# How does a nanobody fit a bacterial DUF5615 protein?

Target, a bacterial DUF5615 domain-containing protein (possibly one domain of it): MARLLVDMNLSSEWITLLQAAGHQAVHWSEVGDPRAPDTDLMRWALNNGYAIFTHDLDFGTMLALSGAHGPSVLQVRCLNVLPDAIGPLVLSLLMTYAAEIDQGALVVADERRERVRILPLNRQG

Starting nanobody: QVQLVESGGGLVQAEGSLRLSCLVSGDTSNFLAIGWYRQAPGKQREFVARINNLGGIYYADSVRGRFTISKDNSKKTLYLQMGSLQPEDTAVYYCRLLLPTTYWGQGTQVTVSS

Folding the sequences together gives this model.
């Protein structure tokens, strides 16, 4: 079971699908300001033990620059990010990488491949 | 079991003020957010104000500067102080608790006459 904070750029319909699969899920519009900067999402997610589910490319960059150990980020890079299109992909990723997400990871995926990096992201080898 | 009971609604003239209360019972120690929503006739329920579990306070643009949300943890009560009320504020006002399960109160009617 994962705890997921769903970013503003993903449909709130994801909440129903994720909860039906046994995950805890909240949409950012339920706990924060829709206009908030991404750093507010990261702080809330870290403080509450949530991973961020997003379509946005900026969270990976923020993790790399900050060297943070969390929050975990699940980033999808699909053209269609609605639950009907990529629901099975996302649920499979959450099952496959549950341990990595619990300890701190950046998971980036599309329809063909995924990449998992354990936090903190290397600044220098 | 979690219960939310709103009170304080009523009829008020434009430019008037009203304070809504939401009494919270049950175990809410793990809450994520608590707040107010409203639904006017023929419209969808809309966000008004919220306090998240980190103390962040947020308002819809339509009420910013006129409404103040607060809570008193000792009384387990959430408040919405509404000032400079306009007829457009007429709605049923609902208290909502996110835990992550959503709980709603039954609502309290606010009617602002011109």
């Amino acid at each position: 079971m994962a705890r997921l904070l769903v970013d503003m750029n993903l449909s709130s319909e994801w909440i129903t699908l994720l909860q039906a699969a046994g995950h805890q899920a909240v949409h950012w519009s339920e706990v924060g300001d829709p206009r908030a900067p991404d750093t507010d999402l990261m702080r809330w997610a870290l403080n509450n033990g949530y991973a961020i589910f997003t379509h946005d490319l900026d969270f990976g960059t923020m993790l790399a620059l900050s060297g943070a150990h969390g929050p975990s980020v699940l980033q999808v890079r699909c053209l269609n990010v609605l639950p009907d299109a990529i629901g099975p992909l996302v649920l499979s990723l959450l099952m496959t990488y549950a341990a990595e997400i619990d300890q701190g990871a950046l998971v980036v995926a599309d329809e063909r491949r995924e990449r998992v990096r354990i936090l903190p992201l290397n600044r220098q080898g | 079991q979690v219960q939310l009971v709103e009170s304080g609604g009523g009829l008020v003239q434009a430019e008037g003020s009203l304070r809504l209360s939401c009494l919270v019972s049950g175990d809410t120690s793990n809450f994520l957010a608590i707040g107010w929503y409203r639904q006017a006739p023929g419209k969808q329920r809309e966000f008004v104000a919220r306090i998240n579990n980190l103390g962040g306070i947020y308002y819809a643009d339509s009420v910013r500067g006129r409404f103040t949300i607060s809570k008193d943890n000792s009384k387990k009560t959430l408040y919405l102080q509404m000032g400079s009320l306009q007829p457009e504020d007429t709605a049923v006002y609902y208290c909502r608790l996110l835990l992550p399960t959503t709980y709603w109160g039954q609502g309290t009617q606010v009617t602002v006459s011109s």

The site centres on target residues Val26 to Arg35, which span strand, helix and loop, and on a helix bearing Trp44, Asn47 and Asn48. Most starting contacts come from CDR2, the second of the nanobody's three binding loops. Numbering is sequential along each chain, not an antibody scheme.

Structures here are predicted, and each outcome comes from comparing computed interfaces rather than from measurement. Every step mutates the working design, the best so far, and is judged against it.

## CDR2 and neighbouring CDR1

What happens with N52Y and N53S in CDR2?

Result: Computed binding goes down sharply. Binder Asn52 normally hydrogen-bonds to the backbone of target Val31, and Asn53 to target Trp44 and Asn48. With a bulky ring and a shorter serine in their places, the nanobody cannot be placed reliably. Either mutation could be responsible, and neither is kept.

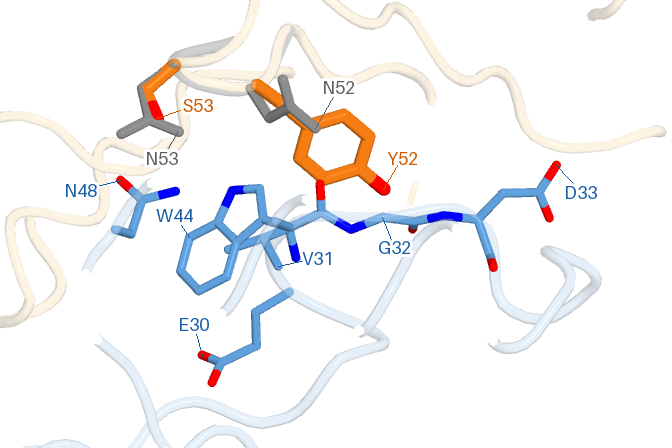
N52Y and N53S overlaid on the earlier pose near target Val31, Trp44 and Asn48, with old side chains gray, new ones orange and target residues blue. Throughout, dashed lines are the polar contacts of just the one model drawn; the discussion ignores those that don't recur across predictions.

How do L32V in CDR1 and Y58D in CDR2 fare?

Result: The design ranks about the same and is not adopted. Binder Val32 keeps leucine's contact with target Trp44 and adds Val26 and Val31. Asp58 lies against target Gly32 and Asp33 as tyrosine did, but brings like charges together. Binder Ala33 and Arg50 also lose some contact, so gains and losses may cancel.

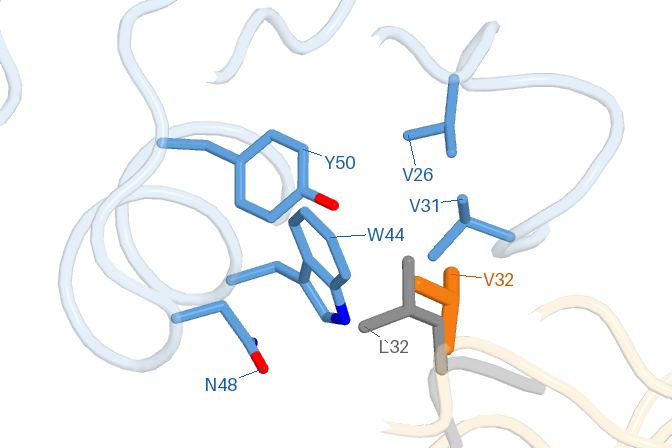
L32V beside target Val26, Val31 and Trp44.

## CDR3 and the target's strand

What do Y59F in CDR2 and L98R in CDR3 do?

Result: Computed binding goes up, and both join the working design. Binder Leu98 only rests on target Val26. Arg98 keeps that contact, hydrogen-bonds to target Gln19 and the Ala25 backbone, and forms a salt bridge with Glu30. A long, positive side chain plausibly suits this polar edge, though the step does not separate it from Y59F, which has no lasting target contact.

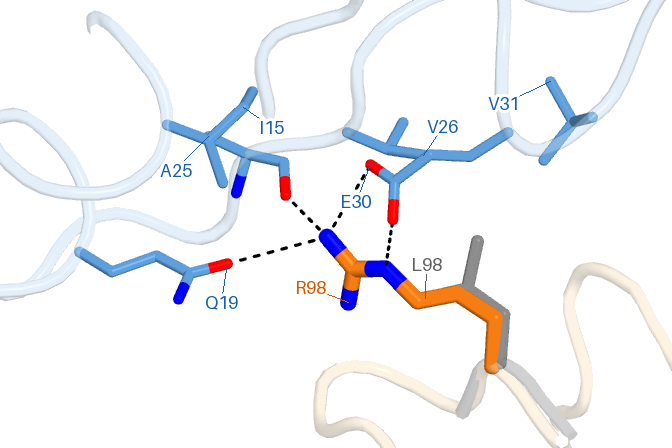
L98R with target Gln19, Ala25, Val26 and Glu30.

What if A33I in CDR1 comes with R98A?

Result: The pair ranks far worse and is dropped. Alanine cannot supply Arg98's salt bridge, and isoleucine may crowd target Val31, which binder Ala33 already touches. No dependable binding arrangement emerges to tell these effects apart.

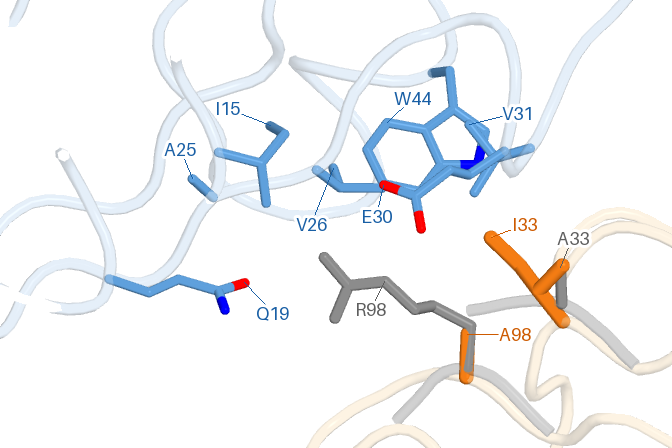
R98A and A33I overlaid on the earlier pose near target Ala25, Glu30 and Val31.

## Along CDR2

What does N52V do alone?

Result: It is expected to hurt badly and is discarded. Binder Asn52 both touches target Val31 and bonds to its backbone; with valine, the model of the complex becomes uncertain. Valine is similar in size but branched and nonpolar, which suggests that the amide's bonding or shape matters.

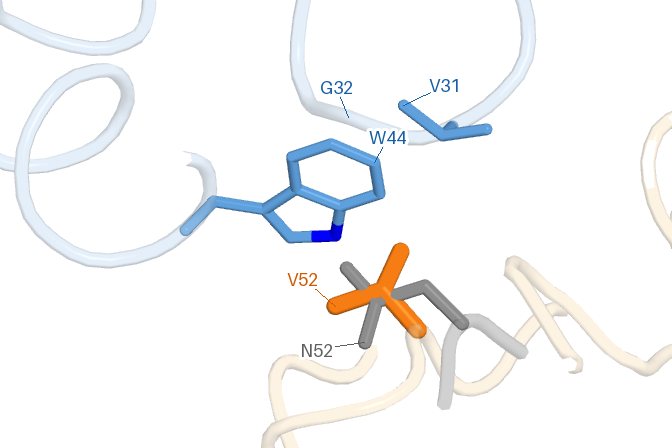
N52V near target Val31, Gly32 and Trp44.

How about L54Y?

Result: Computed binding drops steeply, so Leu54 stays. This binder leucine rests against target Trp44 and Asn47, whereas the tyrosine variant finds no convincing position. A large, rigid ring may not fit against the helix.

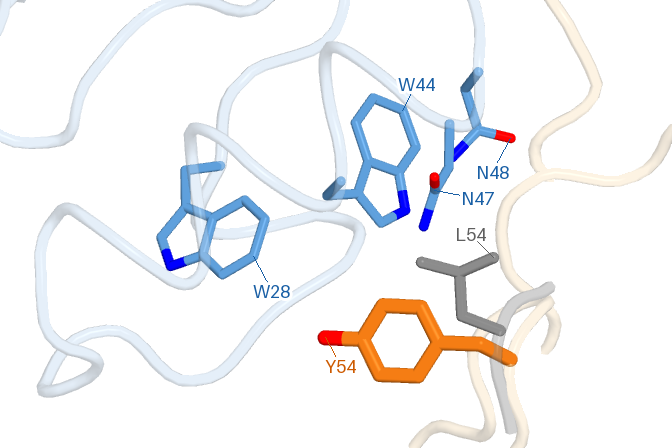
L54Y beside target Trp44, Asn47 and Asn48.

What follows from R50I together with R98G in CDR3?

Result: The variant ranks far worse and is set aside. Binder Arg50 hydrogen-bonds to the backbone of target Ser29, Glu30 and Gly32, while Ile50 only grazes that stretch. Gly98 loses its predecessor's contacts, including the Glu30 salt bridge. A new salt bridge from binder Arg64 to target Asp33 apparently cannot compensate.

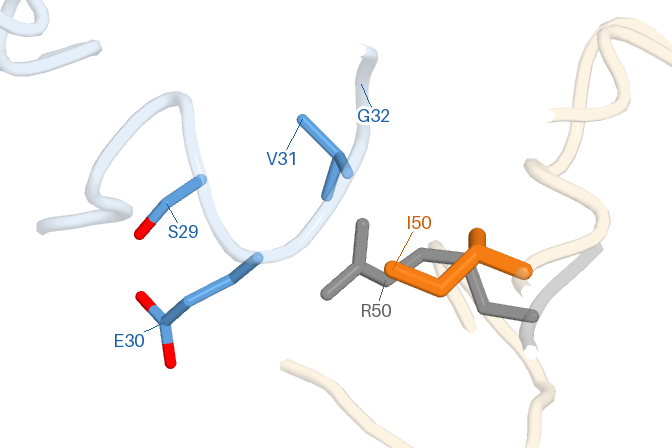
R50I facing target Ser29 through Gly32.

How does N52V behave alongside N53Y?

Result: Computed binding goes far down, and both asparagines stay. The mutations remove the amides that bond to target Val31, Trp44 and Asn48, and the nanobody's placement is unresolved. Since N52V alone does comparable damage, this says little about Tyr53.

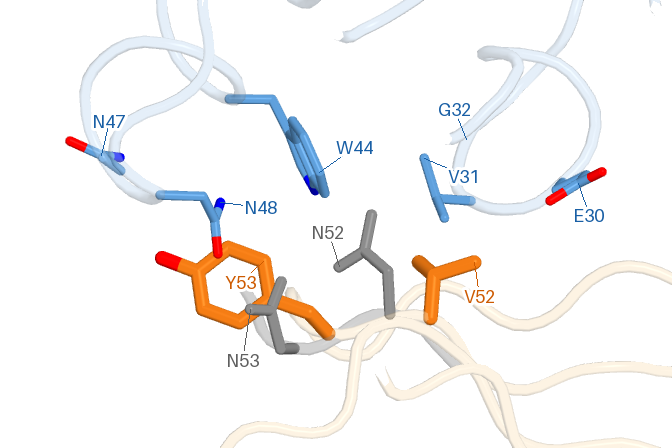
N53Y and N52V near target Val31, Trp44 and Asn48.

What is the effect of Y58F with L99V in CDR3?

Result: The design ranks worse and is not kept. Binder Phe58 touches target Gly32 and Asp33 just as tyrosine does, and position 99 makes no consistent contact before or after. The contacts do not explain the decline.

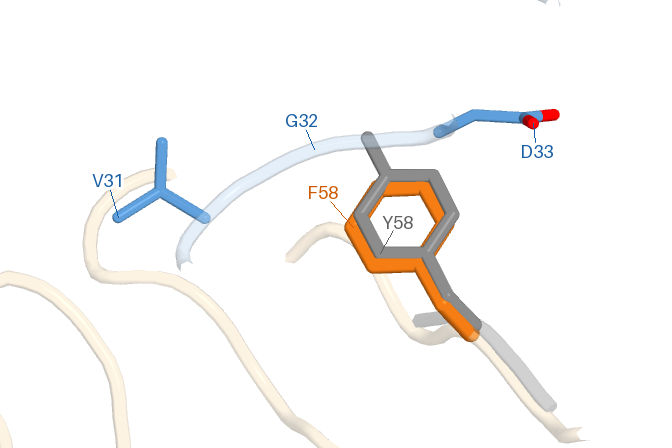
Y58F beside target Val31, Gly32 and Asp33.

What happens when L32V in CDR1 is paired with L54Y?

Result: The combination is expected to hurt greatly and is rejected. Both binder leucines lean on target Trp44, with Leu32 also reaching Val26 and Leu54 reaching Asn47. The variant has no trustworthy fit, as with L54Y alone, so valine offers no rescue.

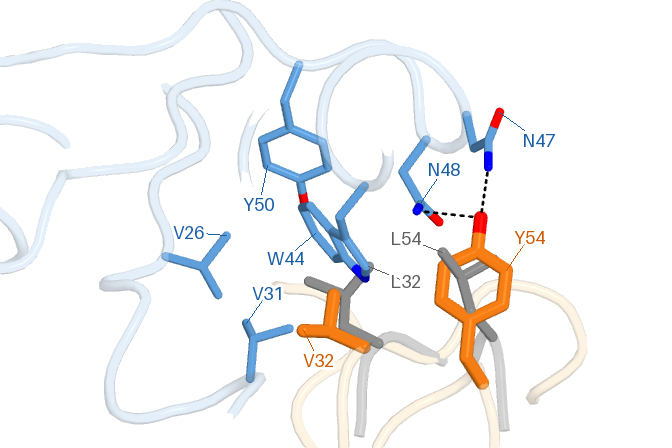
L32V and L54Y around target Val26, Trp44 and Asn47.

And N53K with Y58I?

Result: Predicted binding falls heavily, leaving the working design unchanged. Lysine replaces the amide that bonds to target Trp44 and Asn48, and isoleucine replaces the ring lying on Gly32 and Asp33. The complex is too uncertain to show which matters more.

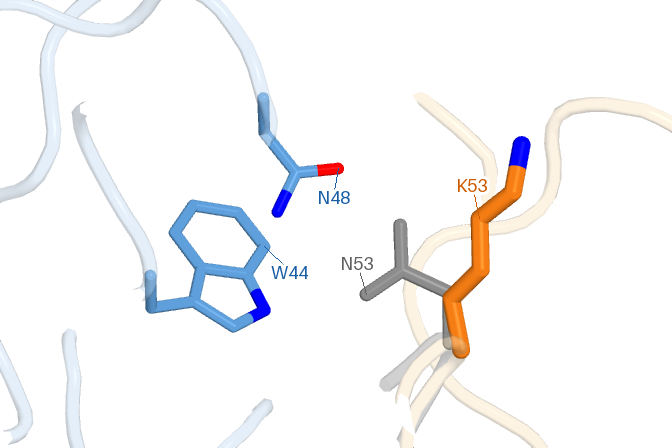
N53K overlaid on the earlier pose beside target Trp44 and Asn48.

What does Y58R do by itself?

Result: It ranks far worse, so Tyr58 remains. Arginine might seem a natural partner for target Asp33, which the tyrosine touches, yet no well-defined complex is predicted. A nearby opposite charge is evidently not enough to make a mutation useful.

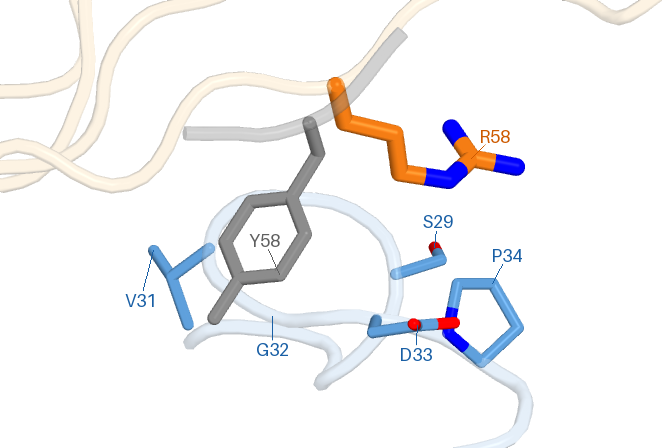
Y58R near target Gly32, Asp33 and Pro34.

What comes of L54I?

Result: It ranks better and enters the working design. Binder Ile54 keeps leucine's contacts with target Trp44 and Asn47 and adds Arg43. Binder Asn52 now touches Trp44 too, and Tyr58 hydrogen-bonds to target Asp40, although Arg98 lets go of target Gln19 and Val26. Moving the side chain's branch point seems to seat CDR2 more closely against the helix.

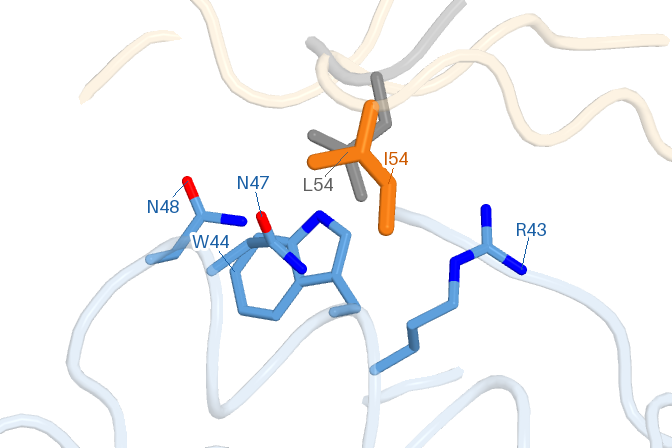
L54I with target Arg43, Trp44 and Asn47.

How do R50Y and I54W fare together?

Result: Computed binding plunges, and neither is retained. Tyrosine removes the arginine group that bonds to the target backbone around Glu30, while tryptophan adds bulk where Ile54 meets the helix. The nanobody has no reliable placement. This echoes L54Y, but either ring could be the cause.

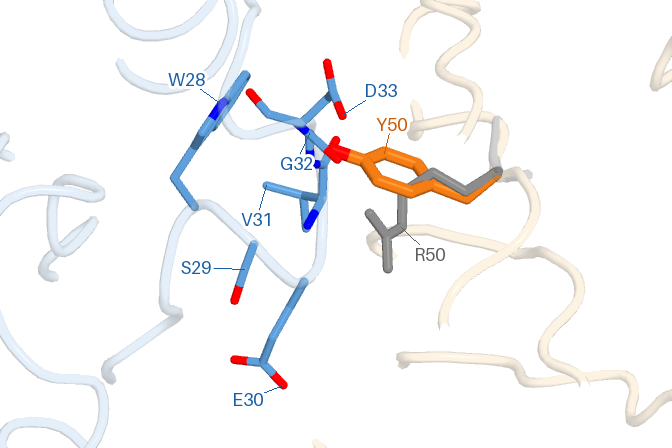
R50Y overlaid on the earlier pose beside target Trp28 through Asp33.

## Around target Glu30 and Gly32

What do R96K and P100A in CDR3 change?

Result: The pair is expected to help, and both are carried forward. Binder Arg96 forms a salt bridge with target Glu30, but Lys96 has no persistent target contact, nor does either residue at position 100. The contacts do not account for the gain; a change in loop shape is one possibility.

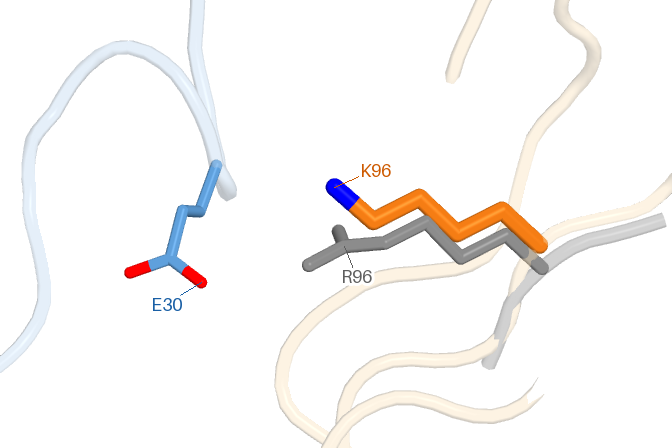
R96K near target Glu30.

What about R50Q in CDR2 with R98L in CDR3?

Result: The design ranks far worse, and both arginines stay. Binder Gln50 touches target Val31 but lacks arginine's backbone hydrogen bonds. Leu98 merely brushes the target, with no salt bridge to Glu30, and binder Tyr58 loses target Trp28 and Asp40. The loss of polar anchors probably loosens the wider interface.

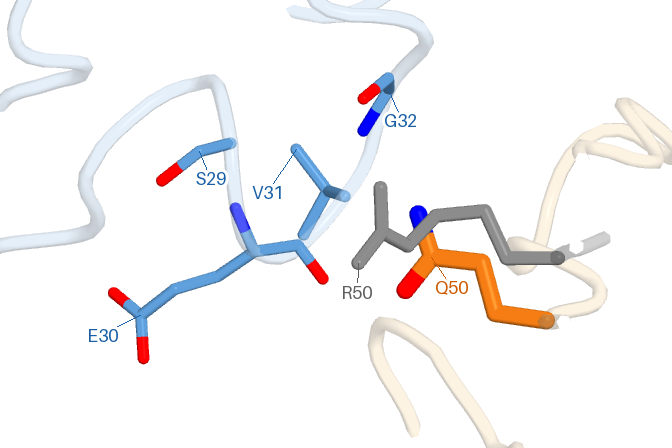
R50Q beside target Ser29 through Gly32.

Where do I54L and Y58I in CDR2 lead?

Result: Computed binding goes down markedly, and the pair is dropped. Binder Leu54 no longer reaches target Arg43. Ile58 still touches target Gly32 and Asp33 but loses tyrosine's contact with Trp28 and its hydrogen bond to Asp40. Undoing L54I likely costs something, and removing the ring may add to it.

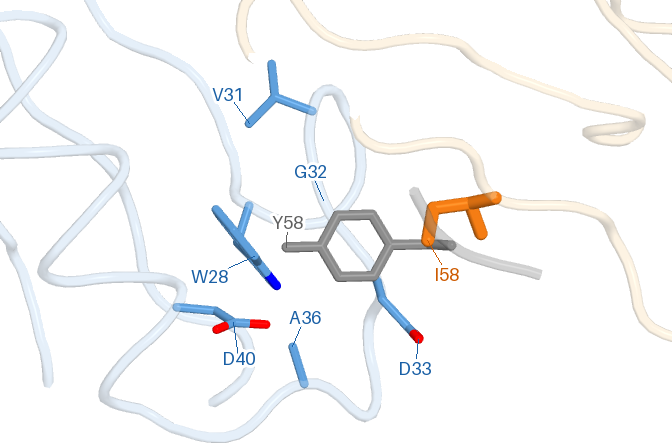
Y58I with target Trp28, Gly32, Asp33 and Asp40.

What happens with R50H in CDR2 and T102N in CDR3?

Result: Computed binding is essentially unchanged, and the working design stands. Binder His50 keeps backbone hydrogen bonds to target Glu30 and Gly32, though not Ser29, and binder Arg64 gains a salt bridge with target Asp33. Position 102 only skims Glu30 either way. Histidine may therefore do much of arginine's job.

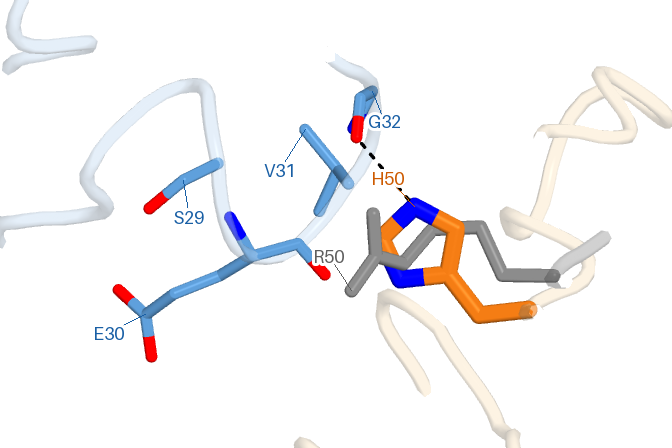
R50H facing target Ser29 through Gly32.

## The whole interface

The best design carries L54I, Y59F, R96K, L98R and P100A. It ranks far better than the start, and its interface is predicted with confidence.

Final nanobody: QVQLVESGGGLVQAEGSLRLSCLVSGDTSNFLAIGWYRQAPGKQREFVARINNIGGIYFADSVRGRFTISKDNSKKTLYLQMGSLQPEDTAVYYCKLRLATTYWGQGTQVTVSS

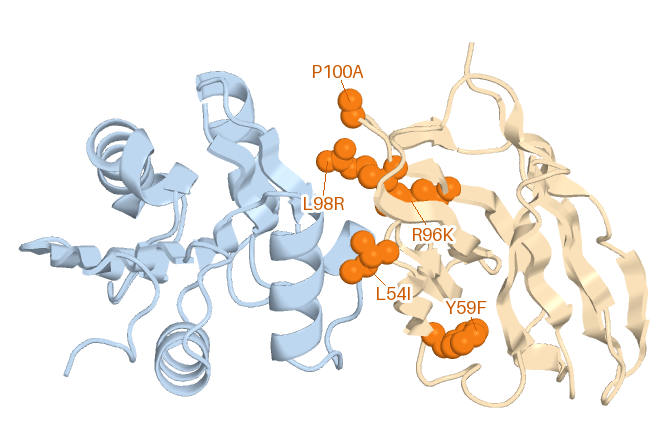
The final complex, with the target pale blue, the nanobody pale orange and side chains that differ from the start as orange spheres.

What does this target want from a binder?

The predictions favor a CDR2 that hydrogen-bonds to the target backbone from Ser29 to Gly32. That means arginine, or perhaps histidine, at binder position 50 and asparagine at 52. Binder Asn53 bonds to target Trp44 and Asn48 and looks worth keeping, though it is never mutated alone.

Against the target's Trp44 helix, they favor a compact, branched side chain at position 54, with isoleucine ahead of leucine. Tyrosine is the best-supported choice at 58, where it reaches target Trp28 and Asp40, although aspartate is tolerated alongside L32V in the starting design. In CDR3, they favor designs with Arg98 paired with target Glu30. Binder Leu32 and Ala33 add nonpolar packing, and framework Asp61 forms a salt bridge with target Arg35.

The predictions argue against valine at 52, large rings at 54, arginine at 58, and replacing Arg50 and Arg98 together with side chains that give up their polar bonds.